# A nanobody against vitellogenin-6, mutation by mutation

Let us begin with a glutamate on a loop of vitellogenin-6, a yolk protein of Caenorhabditis elegans and our target. The nanobody's CDR2 loop gathered around this residue, while CDR3 lay against nearby strands and loops. Every structure and outcome here came from computational prediction, and none was measured at the bench.

The target sequence: ANCVVKSTKINTFDQVAYRNQFTPCYSVLAKDCGSEKSEPRFVVLMKKINEKKEWKNVKVVYGENEIEMYKTEEGLICRVNGEEIEYQPESEIEKKQYNIIWLNKNTLKFDSDDVTVQFDGVNARIHLSALYRNQQCGLCGHYDNEKETEFYDAENQENTIPKFAKSYLYKDSKCN

The starting nanobody: AVQLQASGGGFVQPGGSLRLSCAASGFTFDDYAMGWFRQAPGKEREFVSAIRNSGKYTYYAKSVQGRFTISRDNSKNTVYLQMNSLRAEDTATYYCAASKWYPMHSYEIYQYWGQGTQVTVSS

In silico complex, binder last:
Amino acid sequence: ANCVVKSTKINTFDQVAYRNQFTPCYSVLAKDCGSEKSEPRFVVLMKKINEKKEWKNVKVVYGENEIEMYKTEEGLICRVNGEEIEYQPESEIEKKQYNIIWLNKNTLKFDSDDVTVQFDGVNARIHLSALYRNQQCGLCGHYDNEKETEFYDAENQENTIPKFAKSYLYKDSKCN
Amino acid sequence: AVQLQASGGGFVQPGGSLRLSCAASGFTFDDYAMGWFRQAPGKEREFVSAIRNSGKYTYYAKSVQGRFTISRDNSKNTVYLQMNSLRAEDTATYYCAASKWYPMHSYEIYQYWGQGTQVTVSS
Repeated sequence: ANCVVKSTKINTFDQVAYRNQFTPCYSVLAKDCGSEKSEPRFVVLMKKINEKKEWKNVKVVYGENEIEMYKTEEGLICRVNGEEIEYQPESEIEKKQYNIIWLNKNTLKFDSDDVTVQFDGVNARIHLSALYRNQQCGLCGHYDNEKETEFYDAENQENTIPKFAKSYLYKDSKCN
Repeated sequence: AVQLQASGGGFVQPGGSLRLSCAASGFTFDDYAMGWFRQAPGKEREFVSAIRNSGKYTYYAKSVQGRFTISRDNSKNTVYLQMNSLRAEDTATYYCAASKWYPMHSYEIYQYWGQGTQVTVSS
């Protein structure tokens, strides 16, 4: 299943489309929301970093790794645990449990057995394995084949779209 | 009121060890990830290490990987940083911080901060 995230529109894993505007604070696009006793295996986050250019920053938290992808005037940048990796055409960066693949100079793919994130600096496409049916939450919905529960918030409560979206927004020192 | 009390700093020679502690109160400790940051005079505050709620996942800056170990004891509401093989460049004020949020390397997502404890590594 795929979630397509554009600057003002999200099409969820269950094919529900709605408007959303990103802020300078991270929002949760997709998160492992399995049993309450387990730490999420992945969290995919996005924030806006440049109003005029619709540029975004995506972070993928995967196990003990944090992968950051964002666009600059010089192109798309990828950092793994804070360290920048260089564009390597026609190759991929393999790590213990995931791969980072440059599809071209302006498009990156984080690839794992659980989640795949393709990002071009503005828009993202997120793919989840079928193992996460009923175990996913975030702005990309719940992946439960139920449109009526798509906007249950982070506390699993039924909400309007604005309240649903706010529940997945991190408030930090830059956007309070 | 939320309080994070960092302690255990001091003066140590290169190659030595210190163990920092951060005792937390005023919030449900088990709901928060804990992080350590440091700041040397004239420099930006930088990420050192973080640990998730249950302790399952830990995160380290490259500069400390293999030398520092983060741990937590949820029964004592305390997070620890064991610092081994200390170097002059580790000299800084070390701050503990708490967050319910996930990107551990980003200081801006931490909601609560301690006052810090000084670590000085010098001959």

Numbering runs sequentially along each chain, without an antibody scheme. Each variant was compared with the parent sequence, meaning the best design up to that point.

## S106Y

We start in CDR3, where tyrosine replaced S106, a serine that hydrogen-bonded to the target's K59. Relative to the parent sequence, S106Y made the predicted interaction weaker.

No reliable binding arrangement emerged, so there were no new contacts to read. Perhaps the ring was too bulky here. The serine stayed.

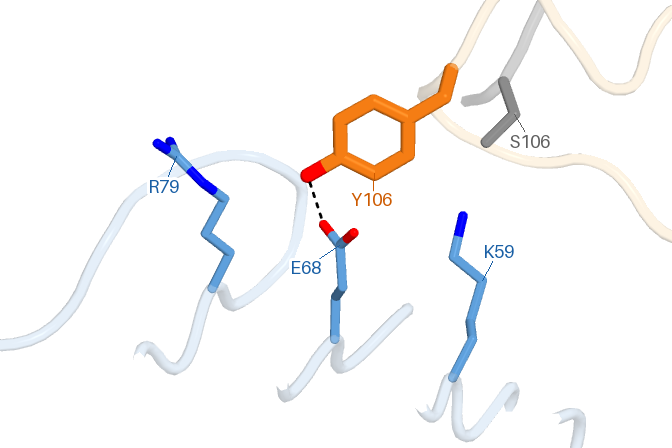
S106Y with target residues K59, E68 and R79, showing the old side chain in gray, the new one in orange and the target's residues in blue. The close-ups each come from a single predicted structure, whose polar contacts are dashed; the discussion ignores those that don't recur across predictions.

## Y102L

Also in CDR3, Y102 rested against the target's P40 and V43. When leucine was introduced, predicted binding stayed about the same.

Leucine touched the target's P40 and V61, and its backbone hydrogen-bonded to Y170. Elsewhere, the binder's R52 gained a hydrogen bond and its H105 lost one, so gains and losses may have cancelled. The mutation was not kept.

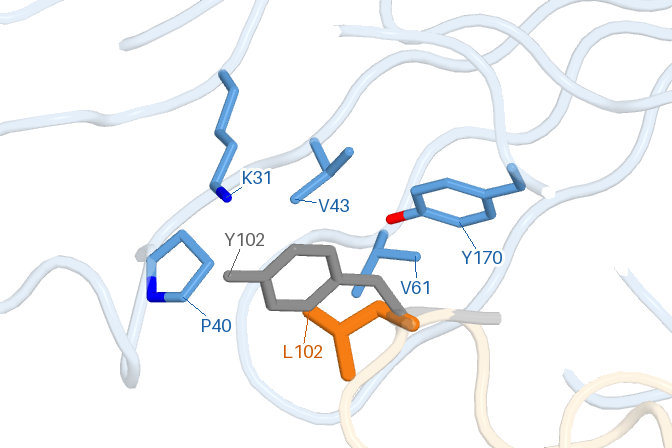
Y102L with target residues K31, P40, V43, V61 and Y170.

## S106K

Back at the binder's S106, lysine replaced the hydrogen-bond partner of the target's K59. This variant, set against the parent sequence, was a weaker predicted binder.

Its placement on the target was uncertain. A long, positive side chain would plausibly be unwelcome beside another lysine, and serine remained.

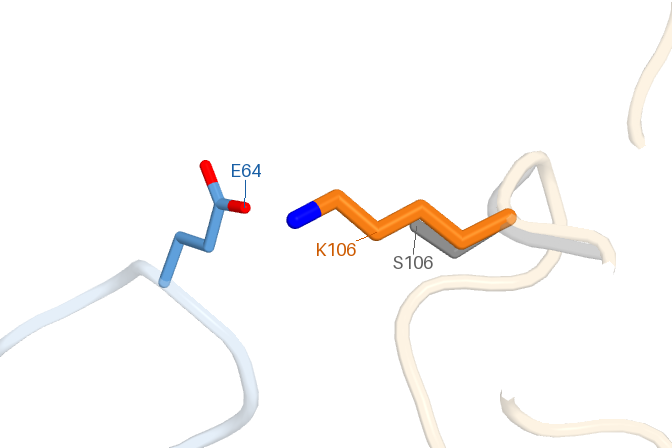
S106K with target residue E64, the old binder overlaid on the new pose.

## S106D

Aspartate then took the place of that same serine beside the target's K59. Predicted affinity improved greatly, and this variant became the parent sequence.

D106 formed a salt bridge with K59 and both touched and hydrogen-bonded to the target's Y26. The binder's I109 also reached Y26, while its W101 met the target's V28 and L169. A short, negative side chain probably suited this spot because it could pair with the lysine and accept a hydrogen bond without needing much room.

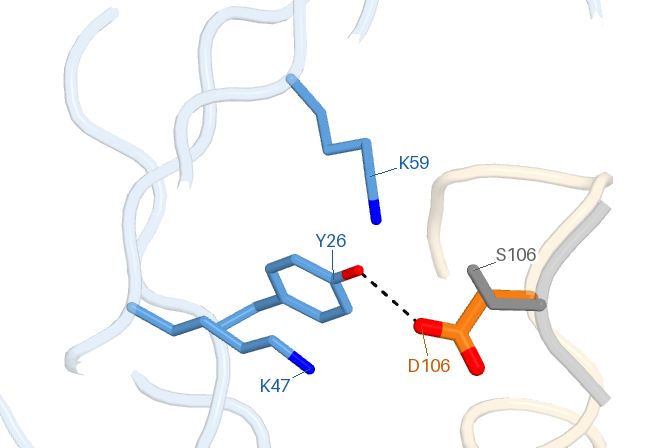
S106D with target residues Y26, K47 and K59.

## Y102L alongside S106D

With D106 in place, the binder's Y102 lay against the target's K31, P40 and V43, and leucine was tried again. Relative to this parent sequence, Y102L made the modelled interaction far weaker.

Leucine touched the target's V61 and made a backbone hydrogen bond to Y170, but gave up the tyrosine's packing partners. Notice that the same mutation had been neutral earlier. The ring apparently mattered more once D106 was present.

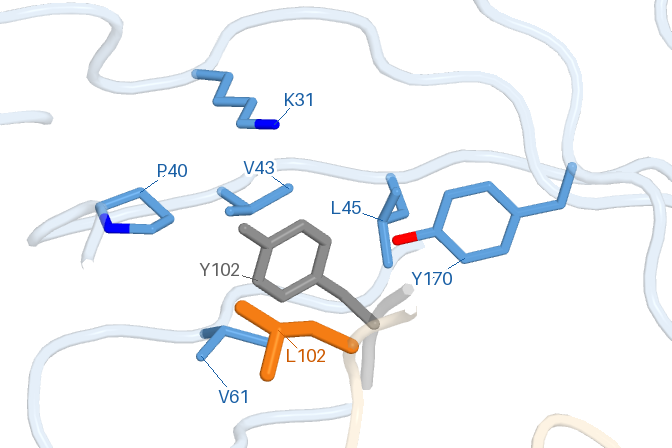
Y102L with target residues K31, P40, V43, L45, V61 and Y170.

## Y102F

Next, the binder's Y102, still against the target's K31, P40 and V43, became phenylalanine, the same ring without a hydroxyl. With that change, predicted binding weakened sharply.

F102 kept P40 and V43, added V61 and a backbone hydrogen bond to Y170, and lost K31. Several CDR2 contacts with the target's E39 also disappeared. The hydroxyl may have helped seat the ring against K31, and tyrosine was retained.

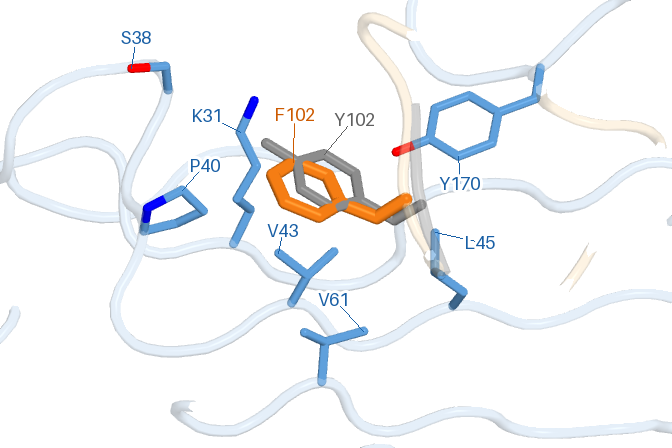
Y102F with target residues K31, S38, P40, V43, L45, V61 and Y170.

## Y102W

Tryptophan then replaced that tyrosine on the target's K31, P40 and V43. This variant was a slightly stronger predicted binder and became the parent sequence.

W102 held those partners while adding V61 and the backbone hydrogen bond to Y170. Leucine and phenylalanine had made the same additions, so the likelier distinction was that tryptophan, like tyrosine, was large enough to reach K31.

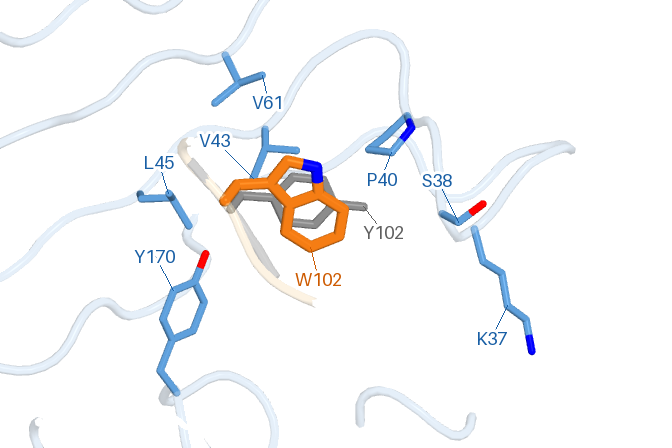
Y102W with target residues K37, S38, P40, V43, L45, V61 and Y170.

## H105K

Further along CDR3, H105 touched the target's E66 and N81, hydrogen-bonding to E66 through both backbone and side chain. It was changed to lysine, and computed affinity worsened.

K105 kept the backbone bond and the N81 contact, but its side chain did not engage E66. Positive charge alone seemed insufficient, and histidine stayed.

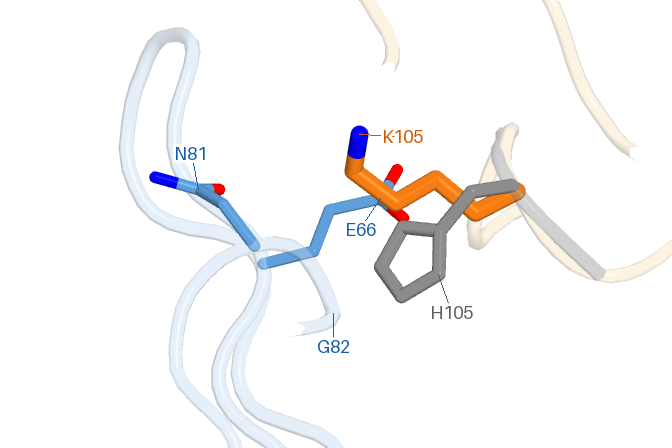
H105K with target residues E66, N81 and G82.

## Y57W

Over in CDR2, Y57 nestled against the target's E39, G63 and E64. Replacing it with tryptophan made the predicted interaction far weaker.

The complex could not be modelled with confidence. The larger ring may not have fitted between these loops, though no contacts were available to confirm that. The mutation was dropped.

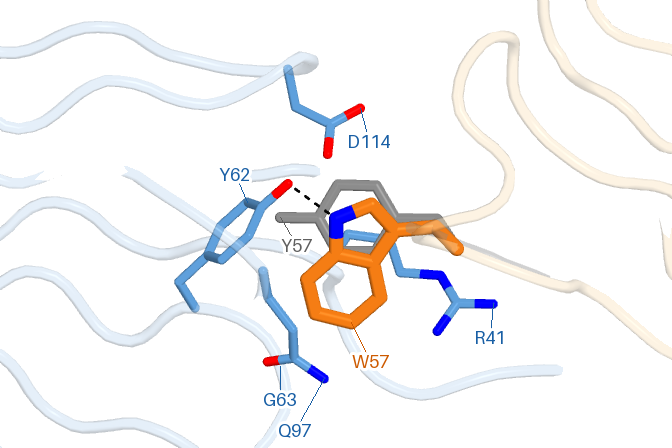
Y57W with target residues R41, Y62, G63, Q97 and D114, the old binder overlaid on the new pose.

## S54Y

Nearby in CDR2, S54 hydrogen-bonded to the target's E39 through its backbone and its hydroxyl. When tyrosine was introduced, modelled binding weakened greatly.

Y54 kept the backbone bond and leaned on E39, but the side-chain bond vanished, as did the bond from the binder's N53 backbone to E39. A small hydroxyl probably fitted around this glutamate as a ring could not. Serine remained.

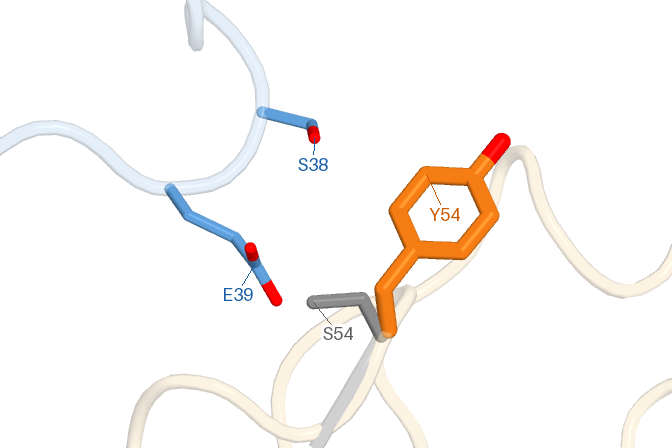
S54Y with target residues S38 and E39.

## H105Q

Glutamine next replaced the binder's H105, the partner of the target's E66 and N81. Set against the parent sequence, this variant was predicted to be an equivalent binder.

Q105 preserved the backbone and side-chain hydrogen bonds to E66 and still touched N81, suggesting that an amide could stand in for the ring. The parent sequence was unchanged.

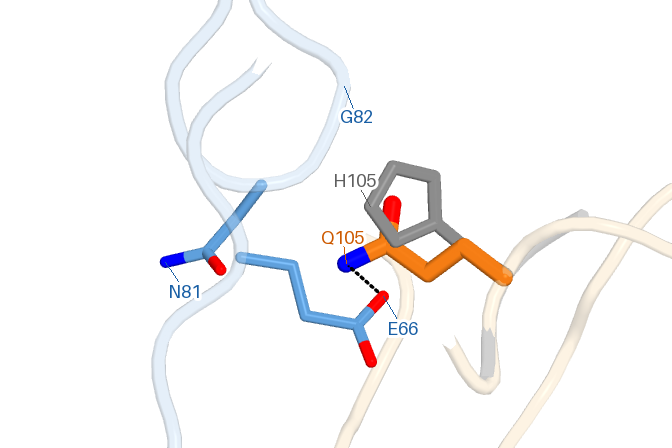
H105Q with target residues E66, N81 and G82.

## Y57H

The binder's Y57, lying against the target's E39, G63 and E64, was then changed to histidine. Predicted affinity fell steeply.

Again there was no trustworthy arrangement to inspect. Since both a larger and a smaller ring fared badly, tyrosine's particular shape may have mattered, and it was kept.

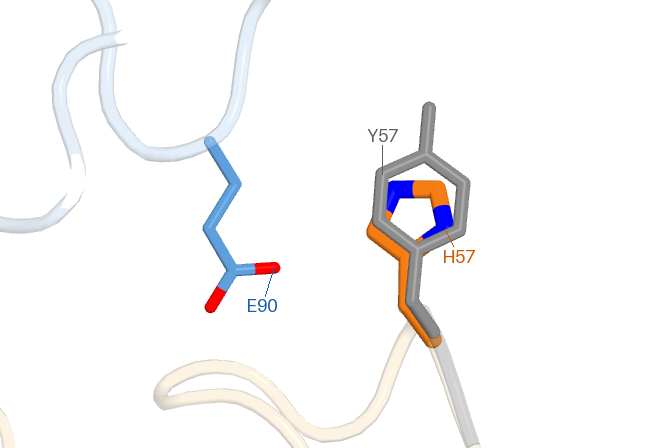
Y57H with target residue E90, the old binder overlaid on the new pose.

## H105R

Arginine replaced the binder's H105, which still bonded to the target's E66 and touched N81. H105R made the predicted interaction stronger, and this variant became the parent sequence.

R105 retained the backbone bond to E66, formed a salt bridge with it, and hydrogen-bonded to the backbone and side chain of N81. The binder's E108 also paired with the target's K47. Arginine's broad, charged tip could probably span E66 and N81 in a way that lysine's single amine had not.

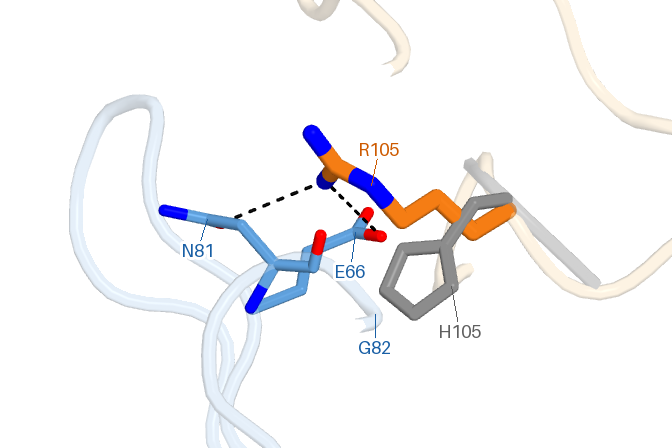
H105R with target residues E66, N81 and G82.

## R105Y

That arginine, linking the target's E66 and N81, was then exchanged for tyrosine. With this mutation, predicted binding became far weaker.

Y105 touched both residues but made no polar bonds to them, even through its backbone. Packing alone appeared to be a poor substitute, and arginine stayed.

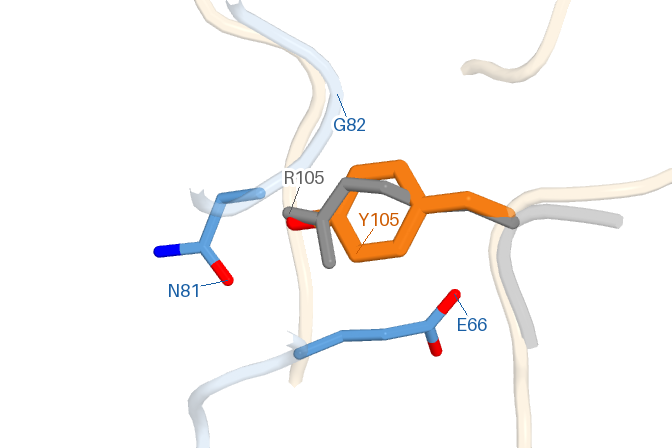
R105Y with target residues E66, N81 and G82.

## Y102W, H105R and S106D together

The best design overall carried these three CDR3 mutations. It was predicted to bind far better than the starting nanobody, with a confidently modelled interface.

Its sequence: AVQLQASGGGFVQPGGSLRLSCAASGFTFDDYAMGWFRQAPGKEREFVSAIRNSGKYTYYAKSVQGRFTISRDNSKNTVYLQMNSLRAEDTATYYCAASKWWPMRDYEIYQYWGQGTQVTVSS

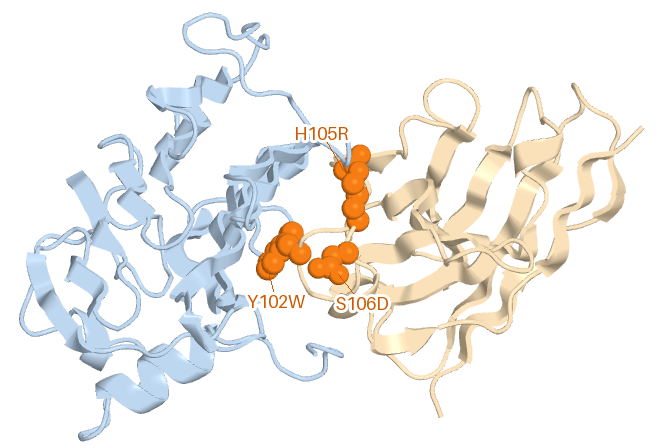
The whole final complex, with the target in pale blue, the binder in pale orange and side chains that differ from the start as orange spheres.

So what did this target want from a binder? In CDR3, the predictions favored a short acid at 106, near the target's Y26 and K59, although only the Y26 hydrogen bond persisted in the final model. At 105 they favored a side chain that bonded to the target's E66, ideally arginine, which also bonded to N81. At 102 they favored tryptophan, narrowly over tyrosine, covering the target's K31, P40 and V43. In CDR2, they favored keeping the small S54 hydroxyl on the target's E39, and the Y57 ring against its E39, G63 and E64.

The predictions argued against lysine or tyrosine at 105 and 106, tyrosine at 54, tryptophan or histidine at 57 and, once D106 was present, leucine or phenylalanine at 102.